# Reading mutations in a minibinder against TMX3

The binder covers a patch of loops and the start of a helix, with tryptophan, tyrosine, histidine and several arginines among its residues. This surface belongs to the thioredoxin domain of mouse protein disulfide-isomerase TMX3, and the 92-residue minibinder meets it with helices 3 and 4.

Target sequence: FVEDLNESFKDNRKDDIWLVDFYAPWCGHCKKLEPIWNEVGLEMKSIGSPVKVGKMDATSYSSIASEFGVRGYPTIKLLKGDLAYNYRGPRTKDDIIEFAHR

Starting binder sequence: SLKRRFERVLRKFQRLVNAKGLDEKRLERVLDEAGDVIKDLRASGRLSPALEKVVEDVFRVLPKLAKKYPKLNKRIADVHDRLMDVVEKFAQ

This is the structural model for those sequences.
Amino acid sequence: FVEDLNESFKDNRKDDIWLVDFYAPWCGHCKKLEPIWNEVGLEMKSIGSPVKVGKMDATSYSSIASEFGVRGYPTIKLLKGDLAYNYRGPRTKDDIIEFAHR
Amino acid sequence: SLKRRFERVLRKFQRLVNAKGLDEKRLERVLDEAGDVIKDLRASGRLSPALEKVVEDVFRVLPKLAKKYPKLNKRIADVHDRLMDVVEKFAQ
């Protein structure tokens, strides 16, 4: 329910709304977020949301992460076409899902 | 200044990344220095545009250090996580 994103994401994403976790595998906050992010993916599919949920290892795809303004990890973004919105709230399932539908 | 202290940390990290060999003891000392700077940055209550550029460069070098120095990944992750905490505090 959470898509593992790669370099093709940059070219293939514009027709969809994406909620993305940009992470580093070694990062402690990223490890804490991972189970919550999986729950977000499950619930978004369950409620039939049009928002797609993905994650990207920004240490493997660092140039793509830089183009989206990712500086540290984790960085949660909602991507709507050319627009990108940073999530800066509590890293809870309900708060992240609410953010995705604003 | 915090900017100059962090620039010094950044240059030391860059040298450790670019060196042909490993110097785990030196990396440990630079990680301690980074921790002190991050603590003072958190206490300062602000992140100037010039300091933001240095912080960005530190975020870019930390993954490279983690790849080169796998034995110190936990220490490197702690520095990264503490720096991210500070950045997020000032962005709210």

All structures and binding changes here come from computation, and none has been checked by measurement. Each mutant is made from, and compared with, the best design so far.

## Asp85→Asn/Glu88→Val

On binder helix 4, Asp85 hydrogen-bonds to target His29 and Glu88 forms a salt bridge with target Arg91. What happens when both lose their charge?

Predicted binding is reduced. No reliable pose emerges, but losing the salt bridge may contribute.

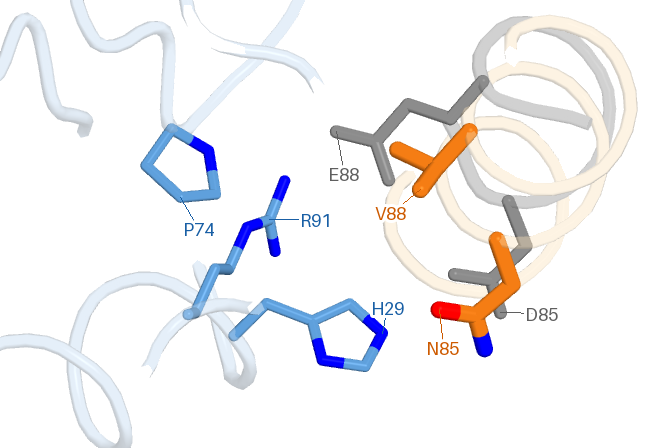
Asp85→Asn/Glu88→Val near target His29, Pro74 and Arg91, with old side chains gray, new ones orange and target residues blue. These views use one predicted model apiece and draw its polar contacts as dashes; the text counts only contacts that most of the models share.

## Asp85→Asn/Gln92→Met

What if the same mutation opposite target His29 is paired with one at binder Gln92, a loop residue without a lasting contact?

This mutant underperforms in silico, and its placement is uncertain. The shared Asp85→Asn suggests that His29 prefers an acidic partner, though neither mutant isolates it.

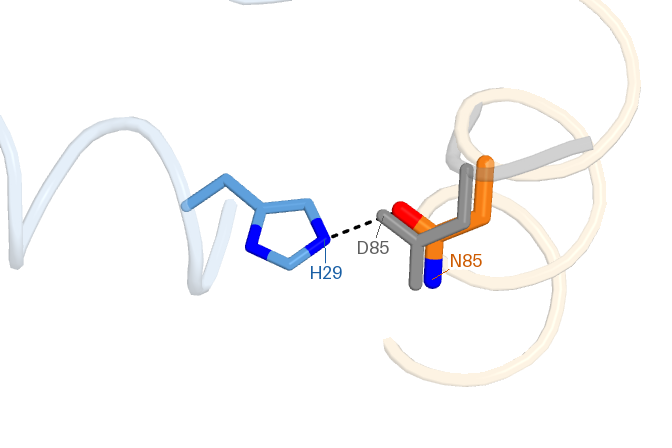
Asp85→Asn beside target His29.

## Ala66→Val

Ala66, on binder helix 3, rests against target Trp26. How does a branched side chain fare here?

The mutant is expected to be a much stronger binder and becomes the best design so far. Val66 still touches Trp26, and its two extra methyl groups probably cover the indole ring more fully.

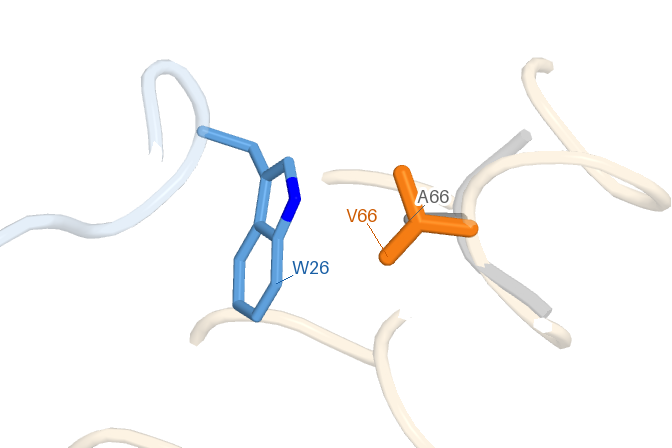
Ala66→Val beside target Trp26.

## Asp81→Tyr

Asp81, on binder helix 4, makes hydrogen bonds involving the backbone at target Gly28 and His29. What does tyrosine do in its place?

It is predicted to be very harmful, and no dependable pose is found. A small carboxylate suits the exposed amides at the start of a helix, a role that a bulky ring probably cannot fill.

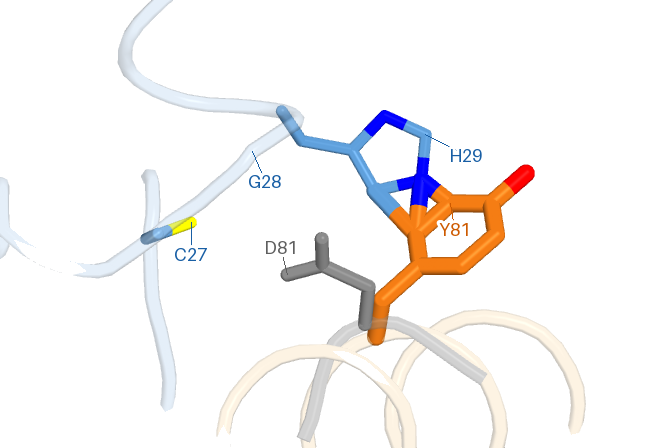
Asp81→Tyr near target Cys27, Gly28 and His29.

## Val66→Phe/Ala77→Tyr

Binder Val66 and Ala77 contact target Trp26 from helices 3 and 4. What if both become aromatic?

Predicted binding is greatly reduced. The complex cannot be modelled with confidence, but two large rings may overfill the space around Trp26.

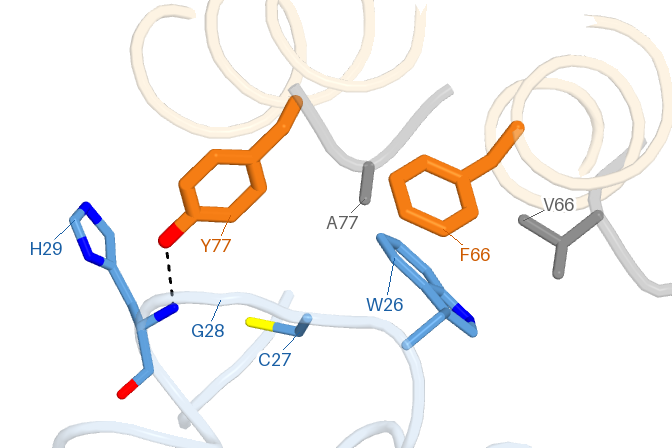
Val66→Phe/Ala77→Tyr near target Trp26, Cys27, Gly28 and His29.

## Phe59→Gln/Ala77→Phe

Binder Phe59 lies against target Arg71 and Gly72, and Ala77 against target Trp26. What follows from removing one ring and adding another?

The pair is predicted to be strongly deleterious, with no trustworthy pose. Crowding at position 77 would fit the previous mutant too, although lost packing at 59 could also matter.

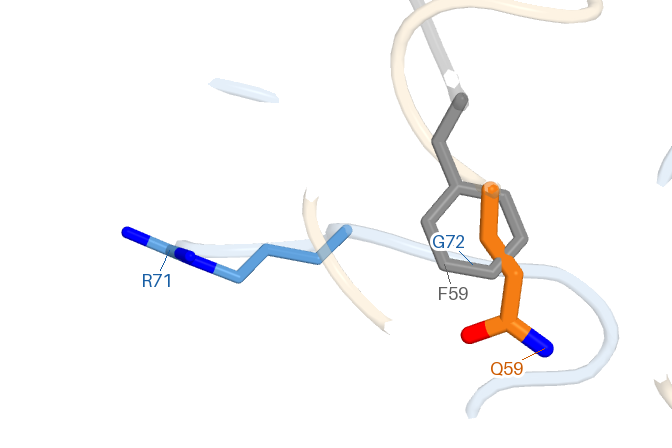
Phe59→Gln near target Arg71 and Gly72.

## His80→Val/Asp81→Ile

Binder His80 nestles against target Trp26, Cys27 and Tyr73 and hydrogen-bonds to the Tyr73 backbone, while Asp81 bonds to target Gly28 and His29. How do nonpolar replacements compare?

The mutant is expected to be a much weaker binder. Its pose is unresolved, but neither new side chain can form hydrogen bonds, which likely explains the loss.

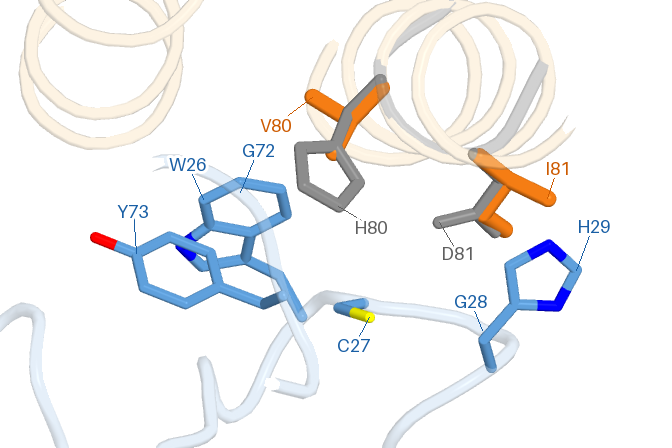
His80→Val/Asp81→Ile laid onto the earlier design's pose, near target Trp26, Cys27, Gly28, His29 and Tyr73.

## Glu56→Gly/Arg60→Asp

On binder helix 3, Glu56 forms a salt bridge with target Arg71, while Arg60 has no consistent partner. What is the effect of rearranging these charges?

Predicted binding is improved, and both mutations are carried forward. Gly56 makes a backbone hydrogen bond with Arg71, and both Asp60 and the unchanged binder Asp57 form salt bridges to it. Swapping a positive charge for a negative one near this arginine plausibly helps, though the two mutations are not separated.

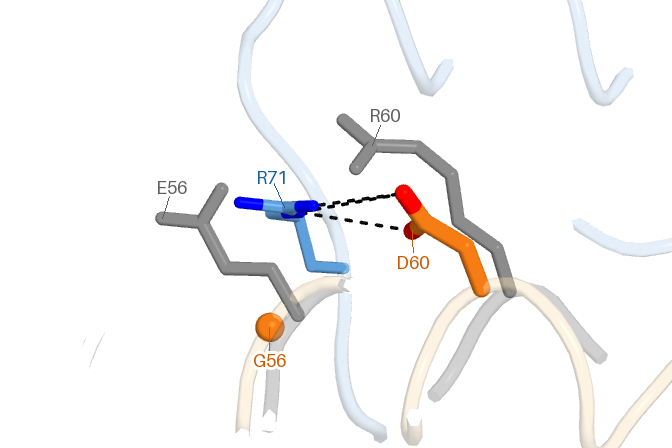
Glu56→Gly/Arg60→Asp around target Arg71.

## Gly56→Gln/Phe59→Glu

Binder Gly56 hydrogen-bonds to target Arg71, and Phe59 covers target Arg71 and Gly72. How do an amide and another acid fare here?

They underperform in silico by a wide margin. Gln56 only grazes Arg71, and Glu59 hardly reaches Arg71 or Gly72. The mutant seems to give up packing and a hydrogen bond without gaining a salt bridge.

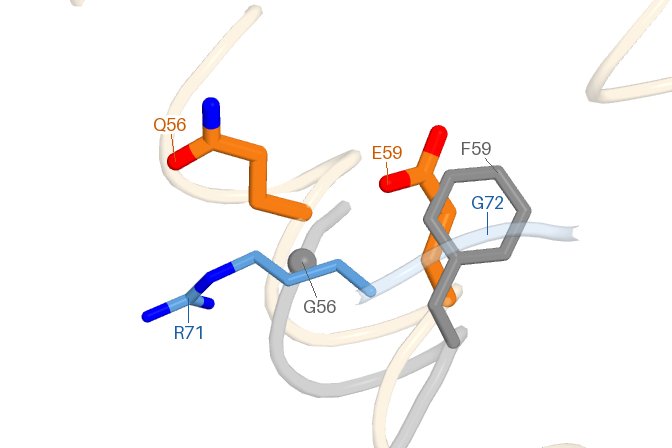
Gly56→Gln/Phe59→Glu near target Arg71 and Gly72.

## Asp81→Tyr in a new background

Binder Asp81 still bonds to target Gly28 and His29. What does tyrosine do now that helix 3 carries Gly56 and Asp60?

It is again predicted to be very harmful, leaving the pose uncertain. The added salt bridges apparently cannot make up for losing this aspartate.

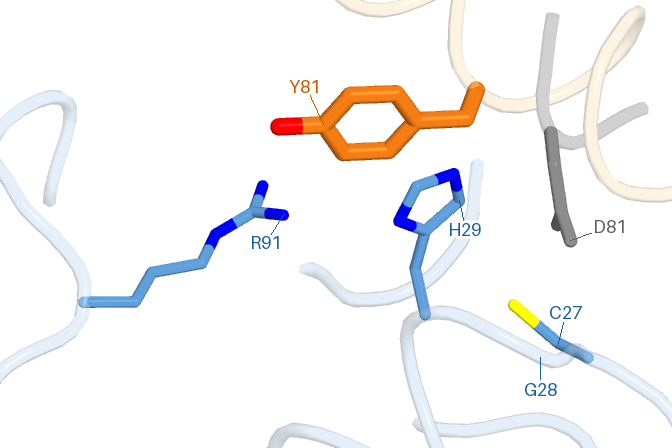
Asp81→Tyr near target Cys27, Gly28, His29 and Arg91.

## Lys53→Glu/Ala91→Arg

Binder Lys53 just brushes target Arg71, and binder Ala91, on helix 4, contacts target Arg88. What comes of reversing one charge and adding another?

The pair is predicted to be beneficial and is kept. Glu53 forms a salt bridge with Arg71, while the binder's new Arg91 lies against target Arg88 despite their like charges. The salt bridge is the more obvious chemical gain, but neither mutation is tested alone.

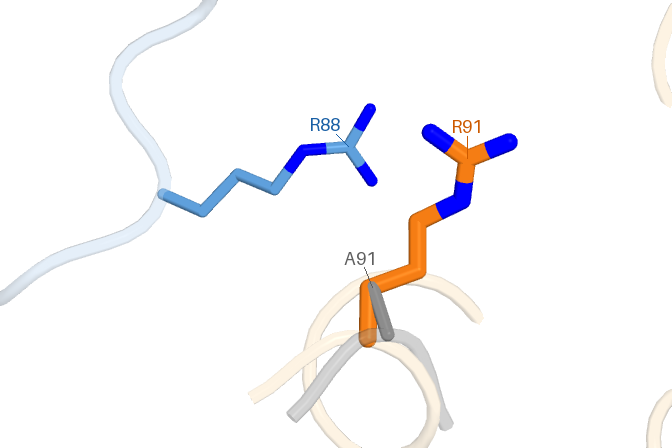
Binder Ala91→Arg beside target Arg88.

## Leu2→Ile/Gly56→Leu

Leu2, on binder helix 1, has no stable target contact, and Gly56 has its backbone hydrogen bond with target Arg71. Do these replacements matter?

Predicted binding is essentially unchanged, and neither is adopted. Ile2 stays out of the interface, while Leu56 leans on Arg71, perhaps trading the hydrogen bond for packing of similar value.

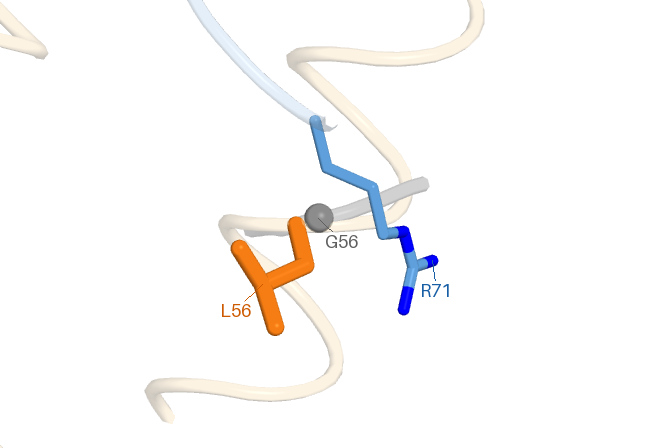
Gly56→Leu beside target Arg71.

## Phe59→Leu/Asn73→Glu

Binder Phe59 sits against target Arg71 and Gly72, and Asn73, on binder helix 4, scarcely meets target Trp26. What happens when one shrinks and the other lengthens?

The mutant outperforms in silico and becomes the best design so far. Leu59 only skims Arg71, but Glu73 packs against Trp26. Binder Lys67 gains a hydrogen bond to the backbone of target Thr59, while binder Met84 loses contact with target Tyr73. The gains may outweigh the lost packing, though neither mutation can be credited alone.

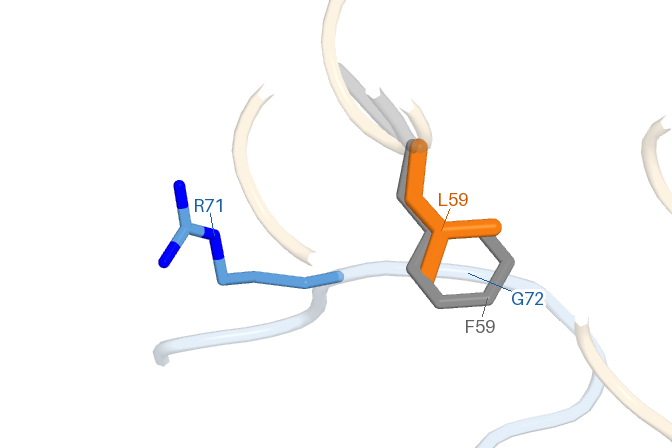
Phe59→Leu near target Arg71 and Gly72.

## Leu59→Phe/Asp60→Asn

Binder Leu59 makes little contact with target Arg71, whereas Asp60 forms a salt bridge with it. What if the ring returns and the acid becomes an amide?

Predicted binding is sharply reduced. Phe59 regains its packing and binder Pro63 reaches target Thr59, but Asn60 only brushes target Val70 and Arg71, and Gly56 loses its hydrogen bond. Since earlier designs accommodate Phe59, the missing charge is the likelier cause.

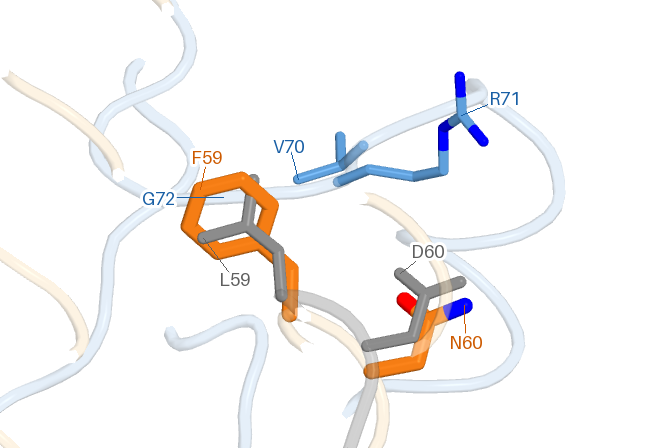
Leu59→Phe/Asp60→Asn near target Val70, Arg71 and Gly72.

## Gly56→Glu/Pro63→Ile

On binder helix 3, Gly56 bonds to target Arg71, and Pro63 fits against target Trp26 and Tyr73. How do larger residues compare?

The mutant is expected to be a far weaker binder. Glu56 forms a salt bridge with Arg71 and Ile63 touches both rings, while binder His80 loses contact with target Cys27. These contacts do not readily explain so large a drop.

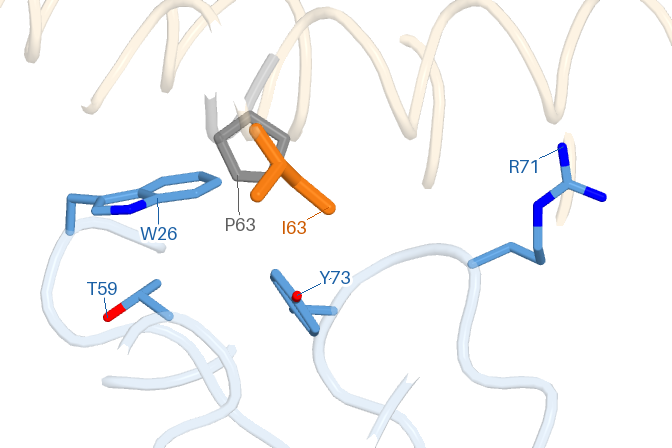
Pro63→Ile among target Trp26, Thr59, Arg71 and Tyr73.

## Pro63→Phe/His80→Met

Binder Pro63 and His80 both contact target Trp26 and Tyr73, with His80 also bonding to the Tyr73 backbone. What does a more hydrophobic pair do?

It is predicted to be highly deleterious, and no clear pose results. Phenylalanine may crowd the rings, and methionine is unlikely to replace histidine's hydrogen bond.

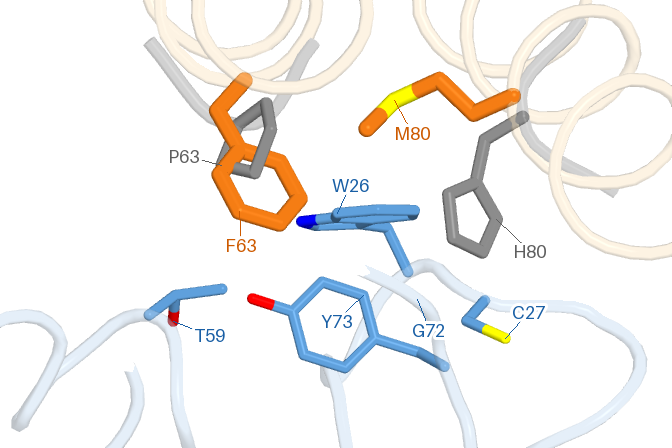
Pro63→Phe/His80→Met near target Trp26, Cys27, Thr59, Gly72 and Tyr73.

## His80→Phe/Met84→Gln

Binder His80 bonds to the backbone of target Tyr73, and Met84, a turn along, touches target Gly72. What if position 80 turns nonpolar and 84 polar?

The mutant underperforms heavily in silico. Phe80 contacts target Trp26, Gly72 and Tyr73, and Gln84 the latter two, but the backbone hydrogen bond is gone. Binder Pro63 also parts from Tyr73, and Asp85 loses its bond to target His29. Packing alone seems a poor substitute for histidine's polar ring, though Gln84 may share the blame.

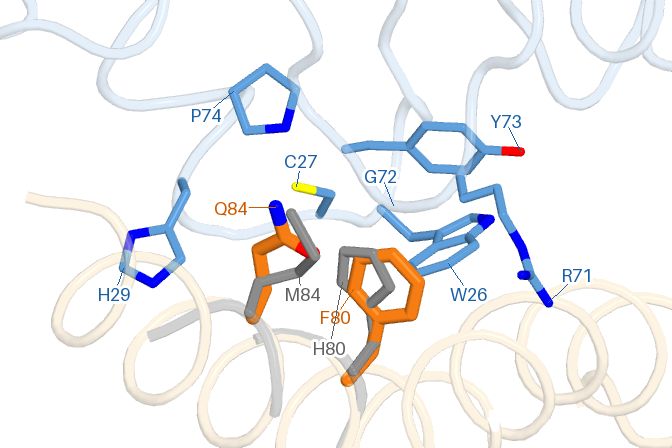
His80→Phe/Met84→Gln near target Trp26, His29, Gly72 and Tyr73.

## The overall best design

The best design carries Lys53→Glu/Glu56→Gly/Phe59→Leu/Arg60→Asp/Ala66→Val/Asn73→Glu/Ala91→Arg. Its interface is modelled with confidence, and it is expected to be a much stronger binder than the start.

Final sequence: SLKRRFERVLRKFQRLVNAKGLDEKRLERVLDEAGDVIKDLRASGRLSPALEEVVGDVLDVLPKLVKKYPKLEKRIADVHDRLMDVVEKFRQ

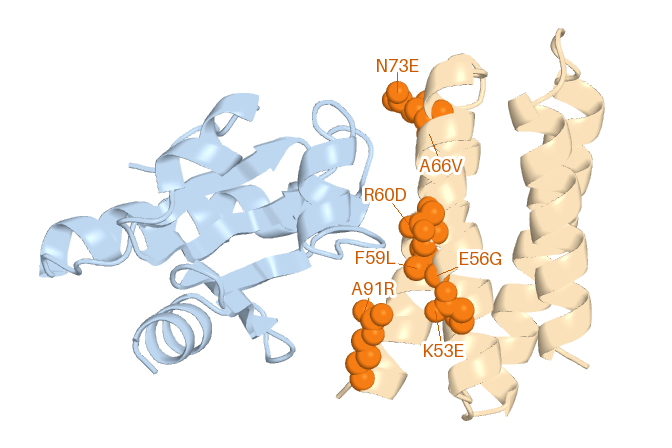
The whole final complex, with the target pale blue, the binder pale orange and side chains that differ from the start as orange spheres.

## What this target wants

Around target Trp26, the predictions favor compact nonpolar binder residues: Pro63, Val66 and Ala77. Valine at 66 is the only gain traced to a single mutation. Around target Arg71, they favor acids at binder positions 53, 57 and 60, with glycine or leucine at 56 and leucine or phenylalanine at 59.

On helix 4, they favor keeping the polar partners: His80 for the backbone of target Tyr73, Asp81 for target Gly28 and His29, Asp85 for His29, and Glu88 for target Arg91.

The predictions argue against tyrosine at binder position 81. From paired mutations only, they also discourage aromatic rings at 63, 66 or 77, polar residues at 59, replacing His80, and neutralizing the acids at 60, 85 or 88.